# Fitting a helical minibinder to a response regulator

A binder for this site has to cover exposed methionine, leucine and phenylalanine side chains while accommodating the acidic and basic residues scattered among them. Burying the greasy surface can pay, but burying a charge without a partner is costly. The target is a response regulator transcription factor from Xanthomonadales, possibly just one domain of it.

Target sequence: MKILLIEDDADKAREIVDFVKEFRGSLEVDEVRSFNSALKAICDRNRTYDAVLLDMSMPNFDVGANEPSGGAQESFAGRDLLMQMKMRRRTAPTIVVTMFDGFGEGNSRVSIENLAEQMSKNFPEFYIGHVYYSQTEDTWKAKLGTLLRGILD

The starting binder has 67 residues and meets the site with two helices and the loop between them.

Starting sequence: SKSEETARMIREAIREFRNYAEQVARGEYPFASEESKRRTFRGQKEGFLEYLEYLYERLEEELEREQ

Co-folded model of the target and the binder:
């Protein structure tokens, strides 16, 4: 069984991978750090994923010689990826794992709960739910484990 | 047939993007800012057009093989 982790924060990615391996040591985890790398992984016909772990905010490109900054962070990039997955019929059960309880600026700020409601309405076939990640608390592990067990068992 | 299947995939992709565009136009698809809205819509349009080009190329090849 294979999981795609889409997360650009190295510390958060390491904690999630460590938990996934602890949860079930036989799981393989592919990691990508940008929207474009995620889309390439999802569209690769030689790859199938049993679950996708997805951050809401990410850069458009990986940091490298051609794109040193990775591009601007897009606050709702995770939702945008779900739309591309649906449109291309390249879907897998998806859990959003995010550090933020709200997105956007000023009068346009949107809560994670409002975004989750929208994602449930628009992507009901494969959007499973969301998990609030915190570096200082481990409560996200219990919720993520429950959701993963529902997908994988 | 394969060409009928690909033609259906084209129809489905167009329907999905149209539904998305209508939600954006009605203000039912929130964005972090007006600048983010423009960038996101452009990116989603570019992804849609790229996928359509792929599907039409597939359809042309399938029609050539089918008699």

None of these binders has been made or assayed, so every structure and outcome is a prediction. Each trial is compared with the parent, the best design up to that point.

## 1. Position 43

The first swap puts phenylalanine in place of the binder's Gly43, a second-helix residue with no steady target contact. It is predicted to be advantageous, and the variant becomes the parent. The ring lies against Asn60 and Phe61 in a target loop, probably covering surface that glycine leaves bare. Replacing glycine may also steady the helix.

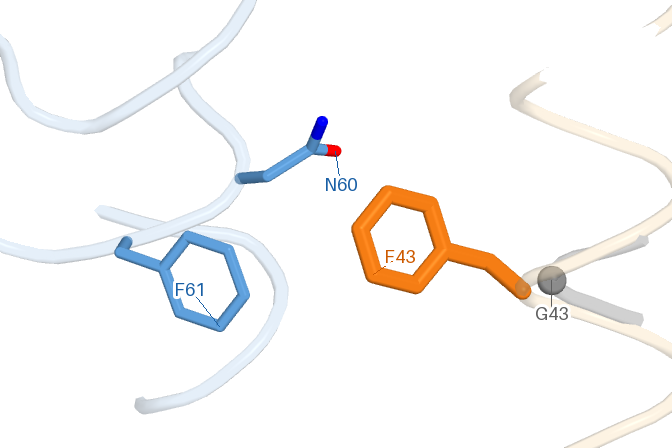
Phenylalanine in place of Gly43 beside target Asn60 and Phe61, with the old side chain gray, the new one orange and target residues blue. Here and below, any dashes link polar atoms that lie close in one sampled model; the text counts only contacts that most of the models share.

## 2. Positions 29, 32 and 47

In the binder's loop, tryptophan replaces Tyr29 and proline replaces Ala32; in its second helix, leucine replaces Gly47. The tyrosine hydrogen-bonds to target Arg79 and Asp80 and rests against Arg79 and Gln118. The alanine touches target Phe76 and makes a backbone hydrogen bond to Ser108, while the glycine's backbone bonds to target Arg88.

The combination is predicted to be beneficial and is carried forward as the parent. Trp29 spreads across target Arg79, Met83, Gln118 and Phe123, keeping the Asp80 bond. Pro32 meets target Phe76 and Phe103. Leu47 retains the backbone bond and reaches target Phe35, Leu39 and Gln84. Broader nonpolar burial is a plausible cause, though no single swap can take the credit.

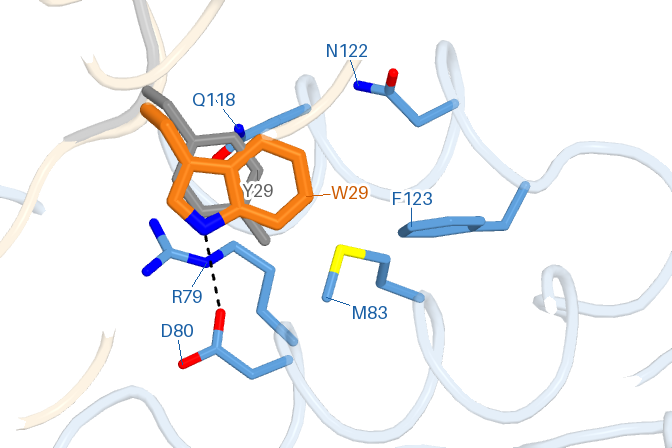
Tryptophan in place of Tyr29, among target Arg79, Asp80, Met83, Gln118 and Phe123.

## 3. Positions 12, 28 and 51

Here the binder takes leucine in place of Glu12, asparagine in place of Glu28 and glutamine in place of Tyr51. Glu12 forms a salt bridge with target Arg89, Glu28 only grazes target Gln118, and Tyr51 lies against target Met87 and Arg88. The set is predicted to be severely damaging, with no reliable binding geometry. Losing a charge pair and an aromatic contact together may be responsible.

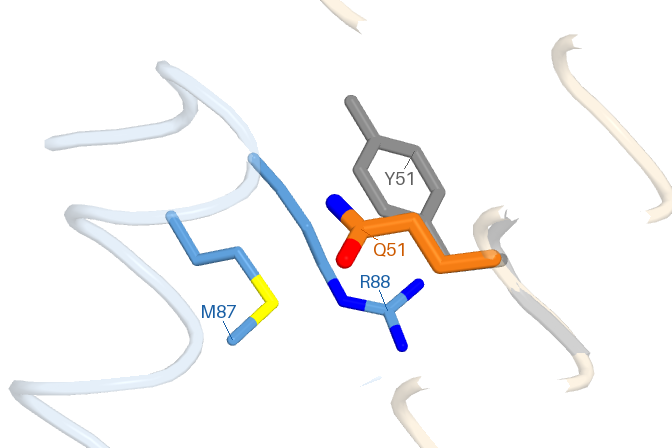
Glutamine in place of Tyr51, overlaid on the parent's pose near target Met87 and Arg88.

## 4. Position 36

Lysine goes in place of the binder's Ser36, which hydrogen-bonds from the second helix to target Glu74. The swap is predicted to be deleterious, although the lysine does form a salt bridge with Glu74. Binder Arg39 already pairs with that glutamate, so a second positive charge may add little and crowd it. Arg39 also loses touch with target Ala72.

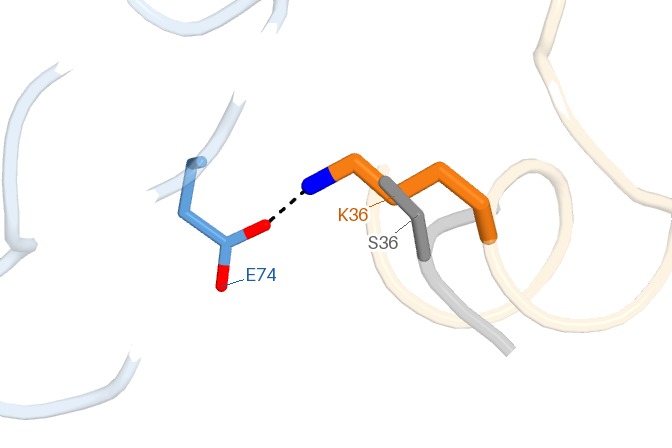
Lysine in place of Ser36, next to target Glu74.

## 5. Position 29

This trial puts asparagine in place of the binder's Trp29, which covers target Arg79, Met83, Gln118 and Phe123 and bonds to Asp80. The swap is predicted to be tolerated, with no clear gain, so the parent stays. Asn29 still touches Arg79 and now hydrogen-bonds to Gln118, while binder Tyr20 takes up a bond to Asp80. These polar contacts may offset the lost burial; the large ring appears dispensable.

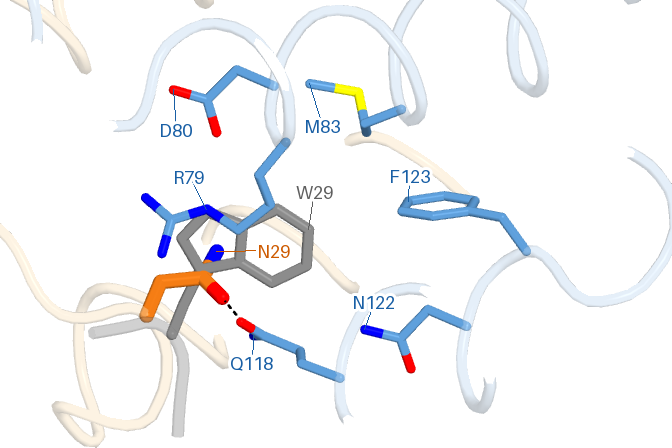
Asparagine in place of Trp29, with target Arg79, Asp80, Met83, Gln118 and Phe123.

## 6. Position 12

Aspartate replaces the binder's Glu12, the first-helix residue that lies along target Arg89 and pairs with its charge. The predicted effect is neutral, and glutamate is kept. The shorter acid still makes the salt bridge, suggesting that charge matters more here than length.

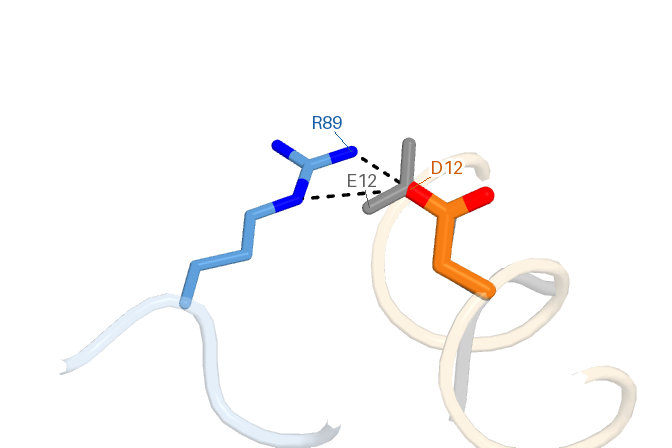
Aspartate in place of Glu12, beside target Arg89.

## 7. Positions 16, 47 and 51

The binder receives threonine in place of Glu16, phenylalanine in place of Leu47 and arginine in place of Tyr51. Glu16 pairs with target Lys86 and touches Met87. Leu47 sits against target Phe35, Leu39 and Gln84, and Tyr51 against target Met87 and Arg88.

Together they are predicted to be strongly deleterious, leaving no dependable model of the complex. Threonine cannot make the salt bridge, phenylalanine may overfill the leucine's space, and arginine would bring a positive charge beside Arg88. Any of these could contribute.

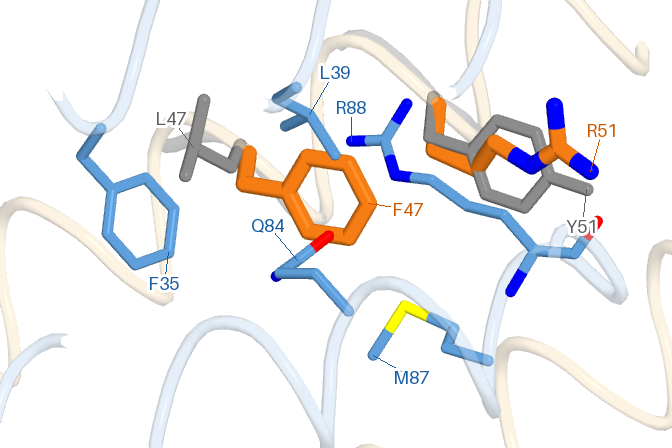
Phenylalanine in place of Leu47 and arginine in place of Tyr51, overlaid on the parent's pose near target Phe35, Leu39, Gln84, Met87 and Arg88.

## 8. Positions 17, 23 and 43

Methionine replaces the binder's Phe17, valine its Gln23 and leucine its Phe43. Phe17 touches target Met87, Gln23 brushes target Gln118 and Asn122, and Phe43 now contacts target Phe35 as well as Asn60 and Phe61. The trio is predicted to be damaging. Met17 still reaches Met87 and Val23 makes no lasting contact, while Leu43 keeps only Phe35. Withdrawal from the target loop is a reasonable suspect, but this trial does not isolate it.

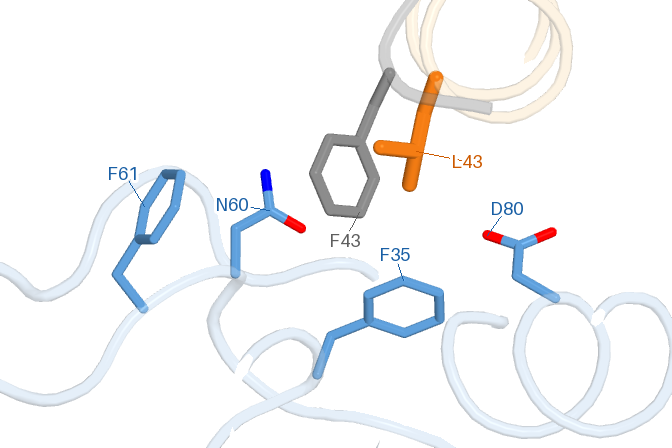
Leucine in place of Phe43, with target Phe35, Asn60, Phe61 and Asp80.

## 9. Positions 16, 20 and 32

The binder swaps are tyrosine in place of Glu16, leucine in place of Tyr20 and serine in place of Pro32. The old residues meet target Lys86 and Met87, Met83, and Phe76 and Phe103, respectively. The result is predicted to be highly damaging, and the binder shifts. Tyr16 finds target Met83, Gln84 and Met87, but Leu20 loses steady contact and Ser32 merely skims target Ala72. The tyrosine's new contacts apparently cannot make up for the lost salt bridge and packing.

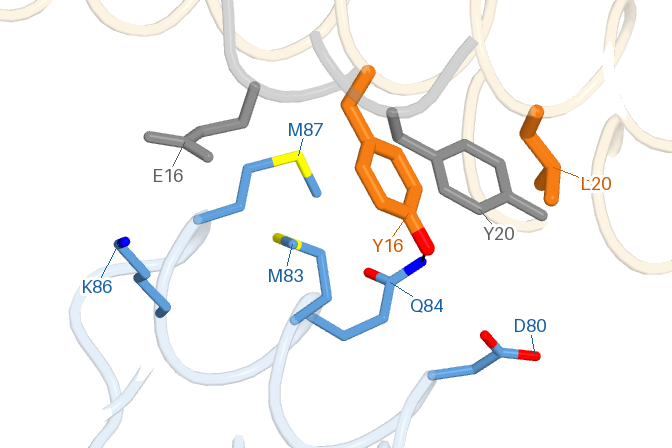
Tyrosine in place of Glu16 and leucine in place of Tyr20, near target Met83, Gln84, Lys86 and Met87.

## 10. Position 32

Tryptophan goes in place of the binder's Pro32, which nestles against target Phe76 and Phe103. This single swap is predicted to be severely deleterious, and no convincing pose emerges. Although the neighbors are aromatic, an indole is probably too bulky here, and the binder loop may also miss proline's rigidity.

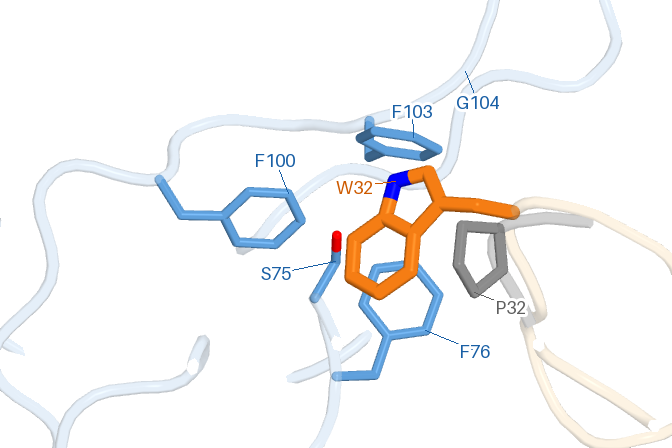
Tryptophan in place of Pro32, overlaid on the parent's pose near target Ser75, Phe76, Phe100 and Phe103.

## 11. Positions 12, 16 and 43

Methionines replace the binder's Glu12 and Phe43, and lysine replaces its Glu16. The glutamates pair with target Arg89 and Lys86, while the ring contacts target Phe35, Asn60 and Phe61. The combination is predicted to be very damaging, and the binder's placement becomes uncertain. Removing one acid and reversing the other plausibly spoils the match to this basic patch, though losing the ring may count too.

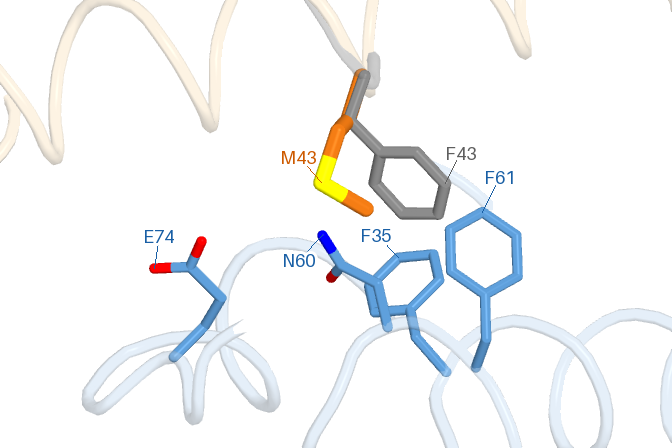
Methionine in place of Phe43, overlaid on the parent's pose near target Phe35, Asn60, Phe61 and Glu74.

## 12. Position 17

Tyrosine replaces the binder's Phe17, which leans from the first helix onto target Met87. The swap is predicted to be neutral and is not adopted. The ring keeps the same contact, and its hydroxyl finds no target partner, which may explain why nothing is gained.

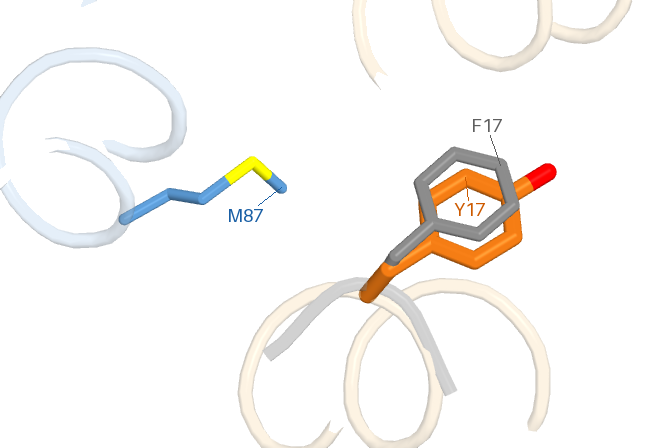
Tyrosine in place of Phe17, against target Met87.

## 13. Positions 29, 47 and 51

The binder takes aspartate in place of Trp29, tyrosine in place of Leu47 and valine in place of Tyr51. The old residues cover target surface around Arg79 and Met83, Phe35 and Leu39, and Met87 and Arg88, respectively. These swaps are predicted to be heavily deleterious, and the binder docks differently. Asp29 and Val51 have no stable target contact, and Tyr47 touches only Arg88. Since asparagine is tolerated at 29, lost bulk there is an unlikely explanation alone; the new charge or the second-helix swaps may matter more.

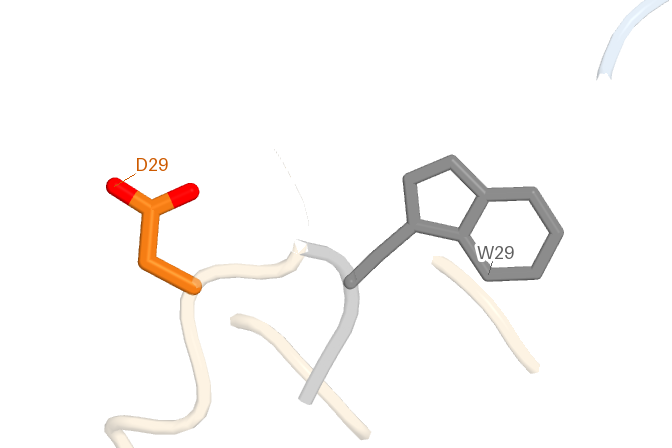
Aspartate in place of Trp29, with the parent overlaid on the variant's pose and no target residue close enough to draw.

## 14. Positions 16, 29 and 51

Lysine replaces the binder's Glu16, leucine its Trp29 and methionine its Tyr51. The glutamate pairs with target Lys86, the tryptophan spans target Arg79 and its neighbors, and the tyrosine meets target Met87 and Arg88. The predicted effect is strongly damaging, with a different docking arrangement. Lys16 now pairs with target Asp80, Leu29 is disengaged, and Met51 retains only Met87. The charge reversal may help draw the binder out of register.

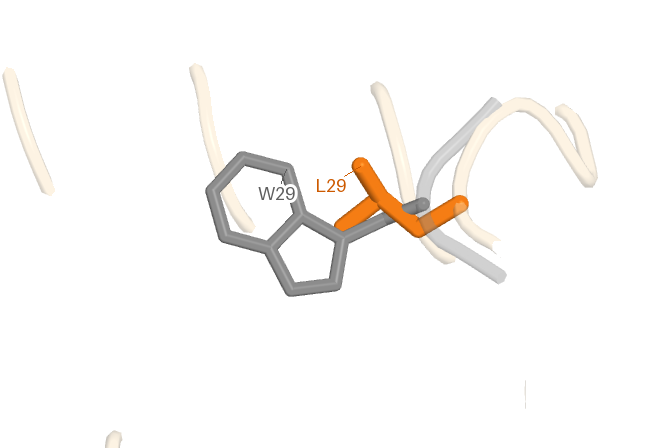
Leucine in place of Trp29, with the parent overlaid on the variant's pose and no target residue within drawing range.

## 15. Position 20

Phenylalanine goes in place of the binder's Tyr20, which rests on target Met83. The swap is predicted to be tolerated, leaving the parent unchanged. Phe20 keeps that contact, so the hydroxyl seems unnecessary. The binder's contacts with target Phe61 and Phe103 lapse without evident cost.

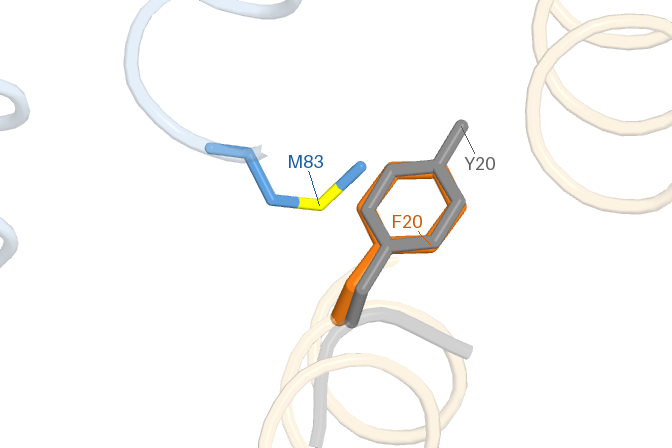
Phenylalanine in place of Tyr20, against target Met83.

## 16. Positions 23, 29 and 39

Serine replaces the binder's Gln23, glutamine its Trp29 and valine its Arg39. Gln23 sits at the fringe near target Gln118 and Asn122, Trp29 covers the patch around target Arg79, and Arg39 touches target Ala72 and pairs with Glu74. The set is predicted to be deleterious. Ser23 has no regular contact, Gln29 hydrogen-bonds to Gln118, and Val39 scarcely reaches Glu74. Given that another amide is tolerated at 29, the missing salt bridge is a likely, though unproven, contributor.

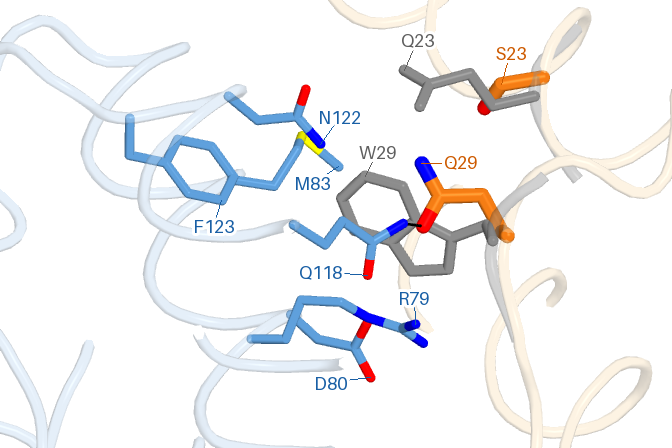
Glutamine in place of Trp29 and serine in place of Gln23, near target Arg79, Asp80, Gln118 and Asn122.

## What this target wants

The best design comes from trial 2 and carries Trp29, Pro32, Phe43 and Leu47. It is predicted to be highly advantageous relative to the start, with a confidently modelled interface.

Final sequence: SKSEETARMIREAIREFRNYAEQVARGEWPFPSEESKRRTFRFQKELFLEYLEYLYERLEEELEREQ

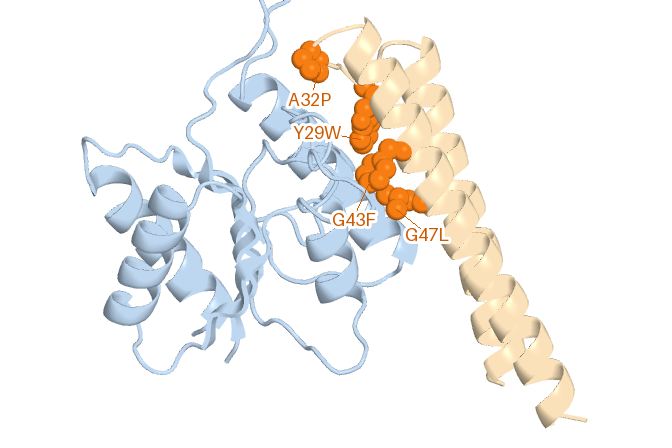
The final complex, with the target pale blue, the binder pale orange and side chains that differ from the start as orange spheres.

The predictions favor a nonpolar center along the binder's second helix: Phe43 by target Phe35 and Asn60, Leu47 by target Phe35 and Leu39, and Phe48 and Tyr51 over target Met87. The gain from Phe43 is the only one shown by a single swap. Every variant replacing Leu47 or Tyr51 fares much worse, though always with other swaps present. On the first helix, either phenylalanine or tyrosine serves at 17 and 20, facing target Met87 and Met83.

In the binder's loop, compact proline suits position 32 beside target Phe76, while 29 accepts tryptophan or asparagine. Around the rim, the models favor an acid at binder position 12 for target Arg89, Glu16 for target Lys86, and Ser36 with Arg39 for target Glu74, although the evidence at 16 and 39 comes from combined swaps.

The predictions argue against tryptophan at 32 and lysine at 36 and, less directly, against stripping those charge pairs or setting positive residues opposite the target's Lys86, Arg88 and Arg89.